The binder, an antibody Fv, covers a surface of strands and adjoining loops on a minor capsid protein from Heyndrickxia, whose sequence here may be a single domain. This surface mixes polar and charged side chains with a few nonpolar ones. All structures and binding effects described here are predicted by computation, and none has been measured.

Target sequence: MMPHTVQLQSYSGSSRYGESYADPVTITHVRVVPKSQLKTQLTFGFNAETIDFASMLFIDVSTSKQITDGAEQDLKIVPKEKDKVIFKGKEYVIQSADELLAGDKVHHYECGLNGV

Starting design: VH: EVQLLESGGGLVQPGGSLRLSCAASGFTFSSYAMSWVRQAPGKGLEWVSAIRASGDKTYYADSVKGRFTISRDNSKNTLYLQMNSLRAEDTAVYYCVKDPDETDDGPGYVLGSWGRGTTVTVSS VL: QSVLTQPPSVSEAPGQRVTIACSGSSSFASNTAISWYQQLPGKAPTLLIYYNSTRASGVSDRFSGSKSGTSASLAISGLQSEDEADYYCAAYDDSGDVFVFGGGTKVTVL

The two are predicted to dock like this:
């Protein structure tokens, strides 16, 4: 179930005036899962790792869409570390962006989000 | 081109009612959350109310809860504000506002496009 | 009860740079994306900046926004007479599901 919408701003550089980002791209049909729910979902593995992010963003290549000129289109944007995510009026930075495969194709992305 | 045209303002006595309308065009109205924002004479901006794109959830400032009802008719591309039990402090220009981004998970998070406003005067 | 605080007015000579501060409590403003609105005399407000630093379509690059912690700033470089306006910061407050405006800042071009 992918009920959420986010705005993704691709990281474009750093300067003495701070970080720069591309114009936001709206991505629909994504899922944002808070840390508390993630710990429950992630405990099946026995190698302990400290989760150091507030939420996880799931973007499904086939289900999630991006908005261009007011219309849904197939996902073309690739989420990357340092990208900014806006969700429900709050800003986050992608700390990790993992591609999960189905065969030789990307099936979905799992993005660790931290507050700014 | 996004266009938002408010109407229904006027002079009304305290305790009276008015219904504001906002005719929308130039975008897919049903895909965007909408808001009402008001500005009393000589004062700053005050957010009043918002409604989700589908119309299934409404949001209100404390100053208007129980007196104002926001609604929308997506088949007519029209936003409404029913204002009851009007008070002198409700005197303001009322603006219809569109979120710039498609969302159906909240009231809108940015006030993107603004109408020109309609004036409501509540006076004895 | 969230509040965004702005100075009531700022002034500068033509060609100069002016900045407008917008601050809030840490529980509200620390991660909240800020938007800025320009209201020219006698006109409706228009969106200027959103998501802290993204310029709305058609907005001059003389306008820039930034945010650090609970404090946001709008800068206007190369100040011109047509920049005389009221400027408002605003943000969504998810604790009460309300949208909050700052009190506004009047910019005067000397």
């Amino acid at each position: 179930m992918m009920p959420h919408t986010v705005q993704l701003q691709s990281y474009s550089g750093s300067s003495r005036y701070g970080e720069s980002y591309a114009d936001p791209v709206t991505i629909t049909h994504v899922r944002v899962v808070p840390k508390s729910q993630l710990k429950t979902q992630l405990t099946f593995g026995f190698n302990a790792e400290t989760i150091d992010f507030a939420s996880m963003l799931f973007i499904d290549v086939s289900t999630s869409k991006q908005i261009t000129d007011g219309a849904e289109q197939d996902l073309k944007i690739v989420p990357k570390e340092k990208d900014k995510v806006i969700f429900k009026g709050k800003e986050y930075v992608i700390q990790s962006a993992d591609e999960l495969l189905a065969g030789d194709k990307v099936h979905h992305y799992e993005c660790g989000l931290n507050g700014v | 081109e996004v266009q938002l045209l408010e109407s229904g303002g006027g002079l009304v006595q305290p305790g009276g009612s008015l219904r504001l309308s906002c005719a929308a065009s130039g975008f897919t109205f049903s895909s965007y959350a909408m808001s009402w924002v008001r500005q009393a004479p000589g004062k700053g901006l005050e957010w009043v109310s918002a409604i989700r794109a589908s119309g299934d959830k409404t949001y209100y400032a404390d100053s208007v809860k129980g007196r104002f009802t926001i609604s929308r008719d997506n088949s007519k591309n029209t936003l409404y504000l029913q204002m009851n039990s009007l008070r002198a402090e409700d005197t303001a220009v009322y603006y219809c506002v569109k979120d710039p981004d498609e969302t159906d998970d909240g009231p809108g998070y940015v006030l993107g496009s603004w109408g020109r406003g309609t004036t409501v005067t509540v006076s004895s | 009860q969230s509040v965004l605080t702005q100075p009531p007015s700022v002034s500068e000579a033509p060609g100069q740079r002016v900045t407008i501060a917008c601050s809030g409590s840490s529980s509200f403003a620390s991660n909240t994306a800020i938007s800025w609105y320009q209201q020219l005399p006698g006109k409706a407000p228009t969106l200027l900046i959103y998501y802290n630093s993204t310029r709305a379509s058609g907005v001059s690059d003389r306008f820039s926004g930034s945010k650090s912690g609970t404090s946001a700033s709008l800068a206007i470089s190369g100040l011109q007479s047509e920049d005389e306006a009221d400027y408002y910061c605003a943000a969504y407050d998810d604790s009460g599901d309300v949208f909050v405006f700052g009190g506004g800042t009047k910019v005067t071009v000397l």

Binder residues are marked HC (heavy chain) or LC (light chain), and unmarked residues belong to the target. Numbering runs sequentially along each chain rather than following an antibody scheme.

## Step 1: HC Y109F, LC Y51H and LC S53R

HC Tyr109, in CDR-H3, rests against Lys88 and Gly89. In CDR-L2, LC Tyr51 hydrogen-bonds to Gln7 and lies against Pro24 and Ile86, while LC Ser53 grazes Lys84. The predicted effect of replacing all three is strongly negative, and the starting design remains the running best. The variant cannot be placed reliably on the target, and no single substitution can be blamed.

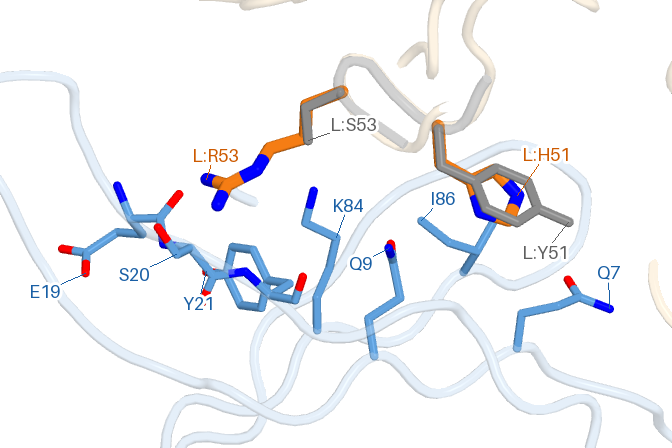
LC Y51H and LC S53R laid onto the earlier pose near Gln7, Lys84 and Ile86, with old side chains gray, new ones orange and target residues blue. Dashes in these pictures mark polar contacts in a single prediction; the text follows the consensus of the predictions, so the two can differ.

## Step 2: HC D101V, HC T103D and LC T32V

In CDR-H3, HC Asp101 sits against Gln7 and HC Thr103 brushes Thr5. LC Thr32, in CDR-L1, hydrogen-bonds to Lys90. The modelled interaction gets much stronger, and this variant becomes the running best.

The new contacts are all faint: HC Val101 with Gln7 and Thr26, HC Asp103 with Thr5, and LC Val32 with Gly89 and Lys90. HC Asp105 also loosens from Lys88. These contacts do not explain the gain, which belongs to the three substitutions together.

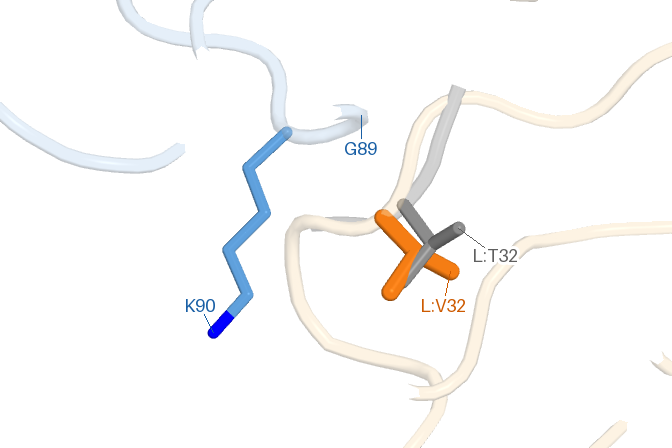
LC T32V beside Gly89 and Lys90.

## Step 3: HC Y109H

A smaller, more polar ring replaces the tyrosine lying on Lys88 and Gly89. The predicted effect is strongly negative, so the running best stands. Histidine touches both residues, though LC Tyr51 loses its hydrogen bond to Gln7. Tyrosine's broader ring may cover the lysine's carbon chain and the glycine backbone better.

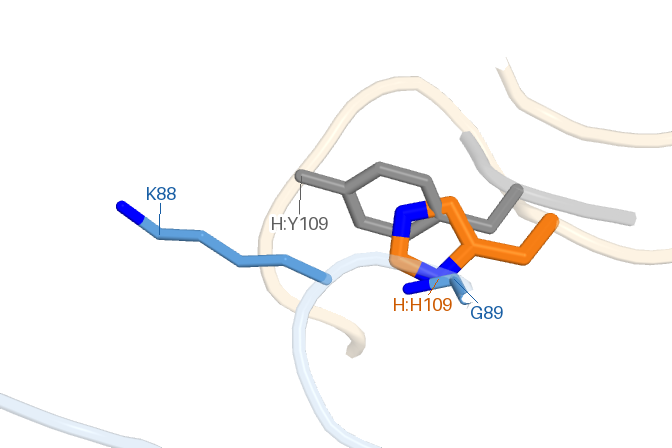
HC Y109H against Lys88 and Gly89.

## Step 4: HC E102Y

HC Glu102, in CDR-H3, makes only glancing contact with Thr26, Ile67 and Gly70. With tyrosine here the modelled interaction gets stronger, and the substitution is carried forward.

The ring settles against Ile67 and Gly70, a patch that probably suits an aromatic group better than a carboxylate. Elsewhere, LC Ala29 meets Lys90 and LC Asn31 adds a hydrogen bond to the Glu91 backbone.

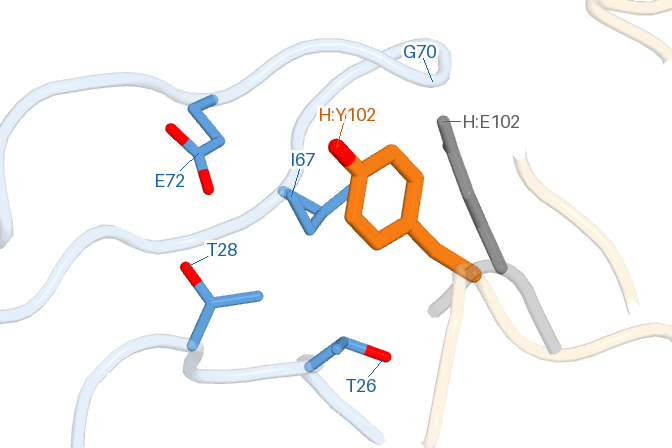
HC E102Y among Thr26, Ile67, Gly70 and Glu72.

## Step 5: HC Y32K, HC D105W and LC Y51N

HC Tyr32, in CDR-H1, has no lasting contact with the target, and HC Asp105 skims Pro3 and Lys88. LC Tyr51 touches Gln7, Pro24 and Ile86, and its backbone now hydrogen-bonds to Lys84. Together the substitutions have a negative predicted effect and are dropped.

HC Lys32 makes no steady contact, while HC Trp105 reaches His4, Phe87 and Lys88. LC Asn51 keeps Gln7 and Ile86 but gives up Pro24 and Lys84. Losing that ring may outweigh the tryptophan's contacts, although the causes cannot be separated.

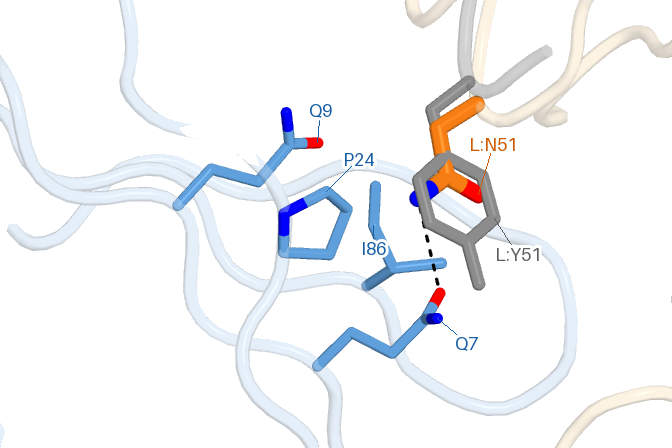
LC Y51N near Gln7, Pro24 and Ile86.

## Step 6: HC Y32D

This substitution puts a negative charge at a position with no steady target contact. The modelled interaction gets much weaker, leaving the running best in place. The aspartate does not engage the target either, but HC Tyr102 leaves Gly70 and LC Tyr51 loses its bond to Gln7. The effect seems indirect, perhaps because HC Tyr32 supports the neighbouring CDR-H3.

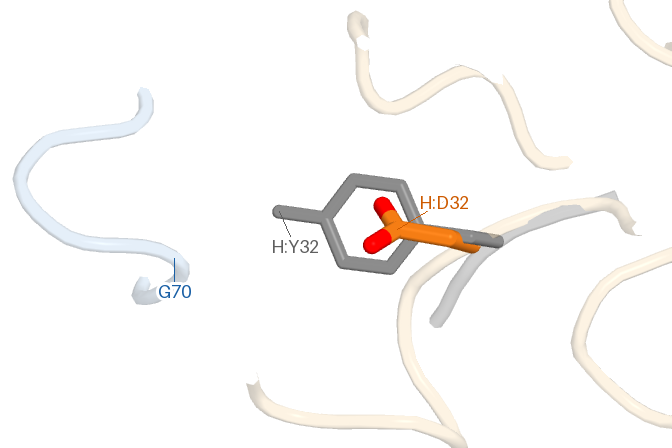
HC Y32D, shown with Gly70.

## Step 7: LC Y51F

Phenylalanine removes the hydroxyl from the tyrosine that bonds to Gln7 and covers Pro24 and Ile86. The predicted effect is neutral, and the running best keeps tyrosine.

The Gln7 hydrogen bond goes, but the ring contacts and the backbone bond to Lys84 survive, suggesting that the ring matters more than the hydroxyl. HC Tyr102 also trades Gly70 for Thr26, so losing Gly70 need not be costly.

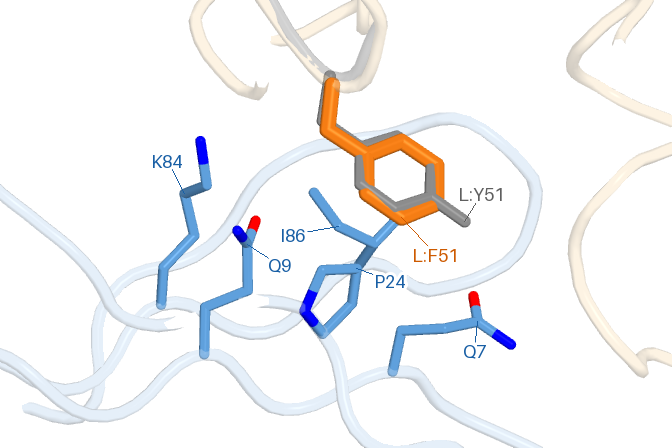
LC Y51F with Gln7, Pro24, Lys84 and Ile86.

## Step 8: LC N31I

LC Asn31, in CDR-L1, lies against Lys90 and Gly115 and bonds to the Glu91 backbone through both its main chain and its side chain. Isoleucine has a strongly negative predicted effect and is not kept.

The binder shifts, LC Ile31 merely brushes Gly89, and LC Ala29 parts from Lys90. A branched hydrocarbon cannot replace the amide's hydrogen bond, which probably helps hold this loop along the target strand.

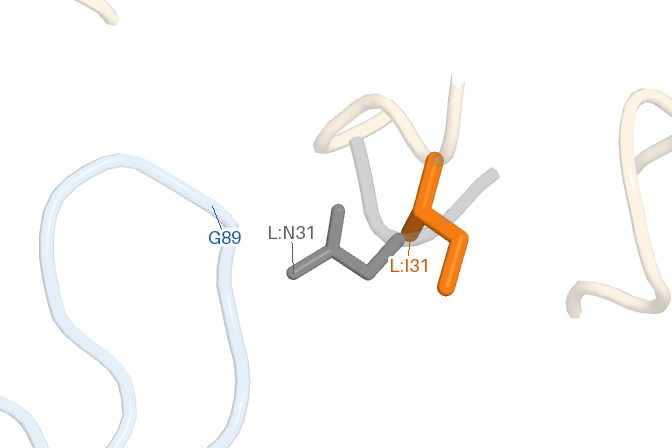
LC N31I near Gly89, with the old binder laid onto the new pose.

## Step 9: HC Y102H, HC D105S and LC Y50L

HC Tyr102 rests on Ile67 and Gly70, HC Asp105 grazes Pro3 and Lys88, and framework residue LC Tyr50 touches Pro24. The modelled interaction stays about the same, as does the running best.

HC His102 contacts Ile67 and Glu72, HC Ser105 brushes Pro3 and Thr5, and LC Leu50 makes no steady contact. LC Tyr51 loses its backbone bond to Lys84. These positions appear tolerant, though gains and losses could be cancelling.

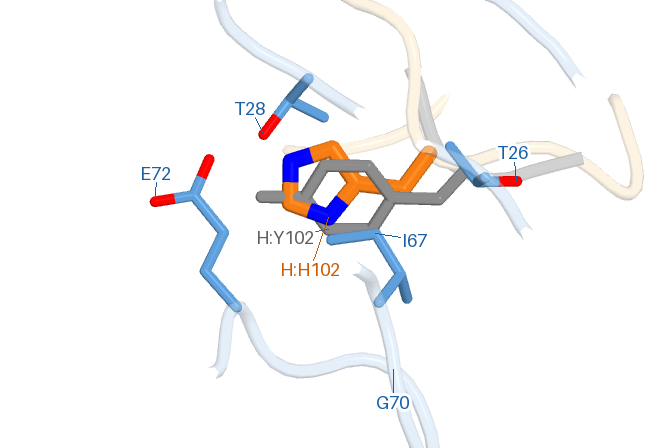
HC Y102H near Ile67, Gly70 and Glu72.

## Step 10: LC N31L

Leucine, close to asparagine in shape but nonpolar, replaces the residue bonded to the Glu91 backbone. The modelled interaction gets far weaker, and asparagine stays. No dependable binding arrangement emerges. Together with the isoleucine result, this suggests that the site needs the polar amide as well as a suitable size.

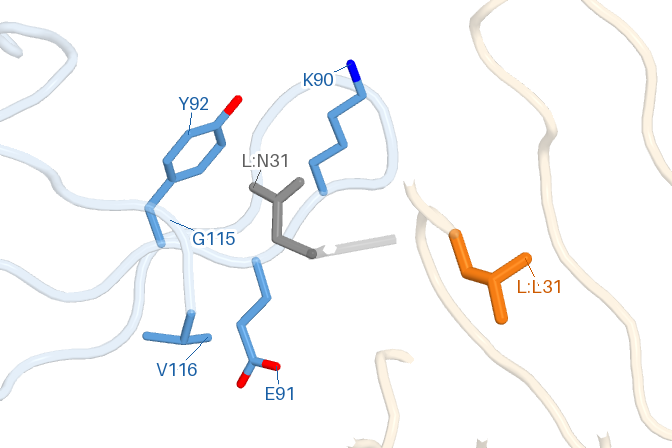
LC N31L laid onto the earlier pose beside Lys90, Glu91 and Gly115.

## Step 11: HC Y109H

Histidine again replaces the tyrosine on Lys88 and Gly89, now in a design carrying HC Tyr102. The predicted effect is strongly negative, and the running best is unchanged. Histidine keeps both contacts, LC Tyr92 reaches Lys88, and HC Tyr102 swaps Gly70 for Thr26. The contacts do not account for the loss, but its recurrence supports a preference for the larger ring.

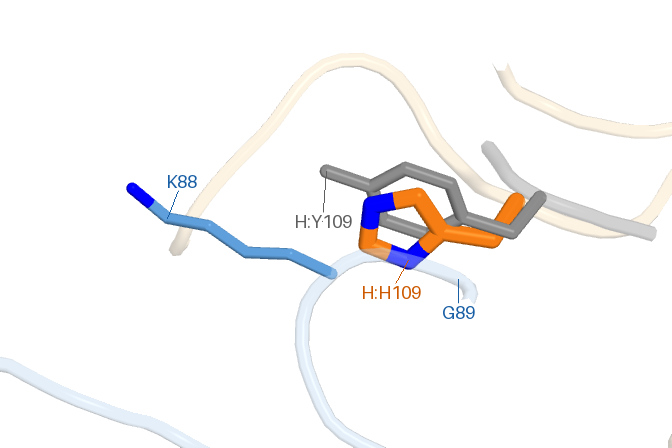
HC Y109H beside Lys88 and Gly89.

## Step 12: HC D103N

This substitution neutralises an aspartate that only skims Thr5. The predicted effect is negligible, and aspartate is retained. Asparagine has no steady target contact, and HC Tyr102 again moves from Gly70 to Thr26. The charge at HC position 103 therefore seems unimportant.

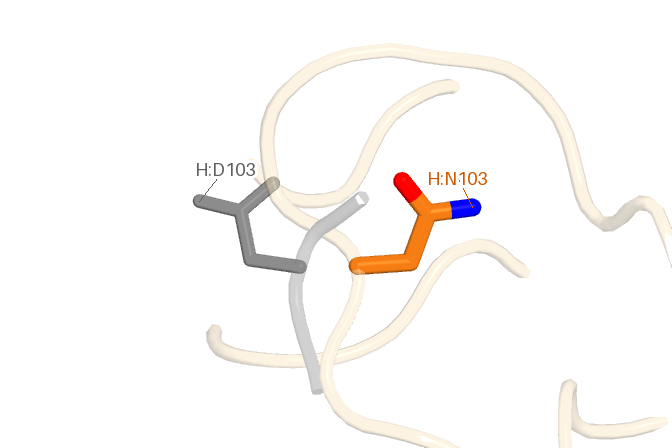
HC D103N, with no target residue close enough to be drawn.

## Step 13: HC Y109G

Glycine removes the whole side chain that covers Lys88 and Gly89. The modelled interaction gets much weaker, so tyrosine remains. The position loses its hold on the target, and the HC Tyr102 contact with Gly70 and the LC Tyr51 bond to Gln7 also go. As with histidine, reduced coverage is a likely cause, and glycine may also loosen CDR-H3.

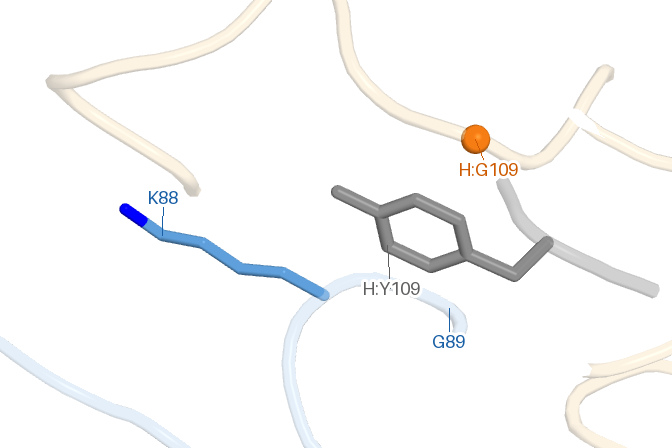
HC Y109G opposite Lys88 and Gly89.

## Step 14: LC A33L, LC Y50R and LC Y51R

LC Ala33 forms a main-chain hydrogen bond with Gly89, LC Tyr50 touches Pro24, and LC Tyr51 spans Gln7, Pro24 and Ile86. The combined predicted effect is strongly negative, and none is kept. The binder finds no reliable position. Leucine may crowd the backbone pairing, and the arginines may suit Pro24 and Ile86 poorly, but neither cause is isolated.

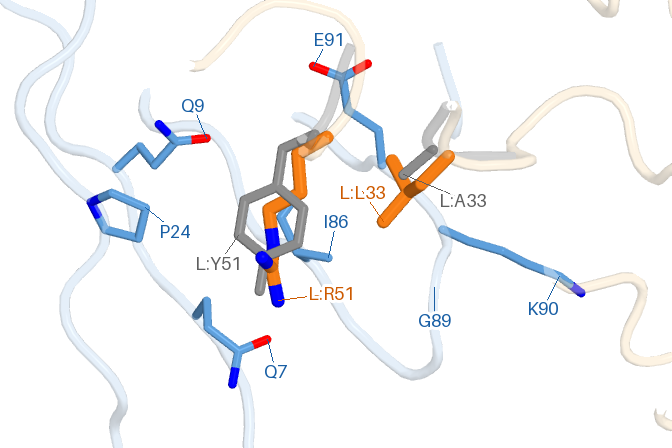
LC Y51R and LC A33L laid onto the earlier pose near Gln7, Pro24, Ile86 and Gly89.

## Step 15: LC N52S

LC Asn52, in CDR-L2, hydrogen-bonds to Glu91. Serine has a positive predicted effect, and the variant becomes the running best. The hydrogen bond persists, and LC Ala33 now also rests against Glu91. The shorter side chain may let the light chain sit closer while still satisfying the carboxylate.

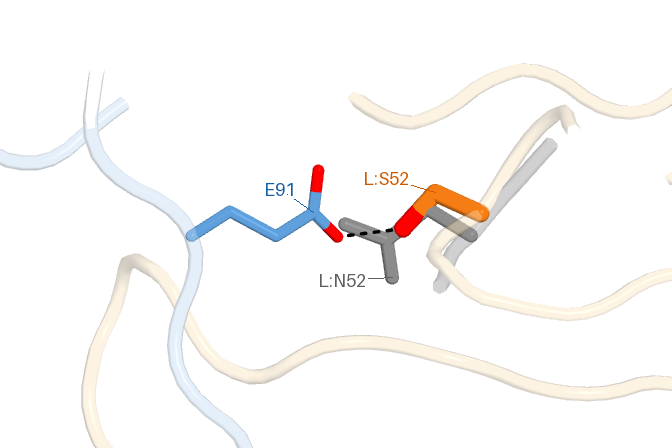
LC N52S beside Glu91.

## Step 16: LC Y51R

Arginine is now the only change, replacing the ring that lies across Gln7, Pro24 and Ile86. The modelled interaction gets far weaker, and the running best holds. The variant has no trustworthy placement. Since phenylalanine is tolerated, the likely problem is trading a flat, nonpolar ring for a flexible, charged chain near Lys84.

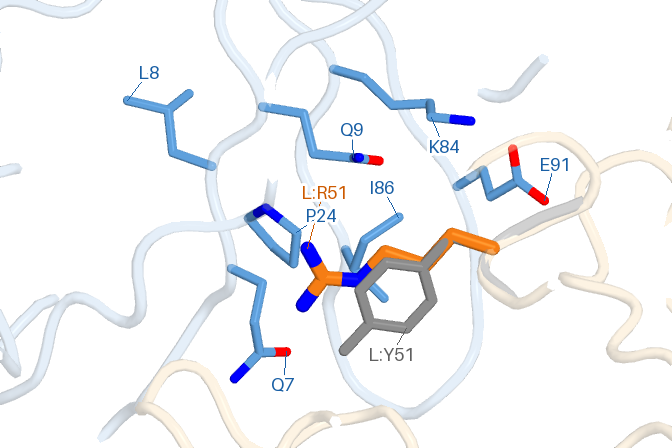
LC Y51R laid onto the earlier pose among Gln7, Pro24, Lys84 and Ile86.

## The overall best design

The best design comes from step 15 and carries HC D101V, HC E102Y, HC T103D, LC T32V and LC N52S. Its modelled interaction is much stronger than the starting design's, and the interface is predicted with confidence.

Final design: VH: EVQLLESGGGLVQPGGSLRLSCAASGFTFSSYAMSWVRQAPGKGLEWVSAIRASGDKTYYADSVKGRFTISRDNSKNTLYLQMNSLRAEDTAVYYCVKDPVYDDDGPGYVLGSWGRGTTVTVSS VL: QSVLTQPPSVSEAPGQRVTIACSGSSSFASNVAISWYQQLPGKAPTLLIYYSSTRASGVSDRFSGSKSGTSASLAISGLQSEDEADYYCAAYDDSGDVFVFGGGTKVTVL

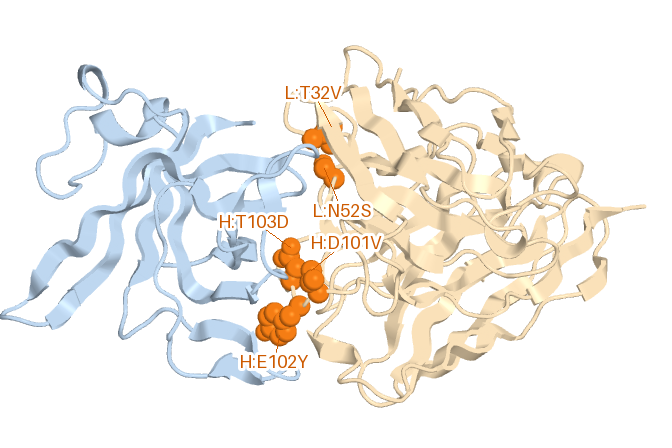
The whole final complex, with the target pale blue, the binder pale orange and the side chains that differ from the start as orange spheres.

## What this target wants

The predictions favor close pairing with the stretch from Lys88 to Glu91. HC Tyr109 covers Lys88 and Gly89, LC Ala33 bonds to the Gly89 backbone, and LC Asn31 bonds to that of Glu91. A small hydrogen-bond donor, LC Ser52, suits the Glu91 side chain. LC Asp94 forms a salt bridge with Lys90, though its contribution is untested.

They also favor rings on the nonpolar patches: tyrosine or phenylalanine at LC 51 over Pro24 and Ile86, and tyrosine, or possibly histidine, at HC 102 against Ile67. HC Val101, HC Asp103 and LC Val32 are supported only as a group, and asparagine serves about equally at HC 103.

The changes predicted to weaken binding, and so best avoided, are histidine or glycine at HC 109, isoleucine or leucine at LC 31, arginine at LC 51, and aspartate at HC 32, even though that position makes no steady contact with the target.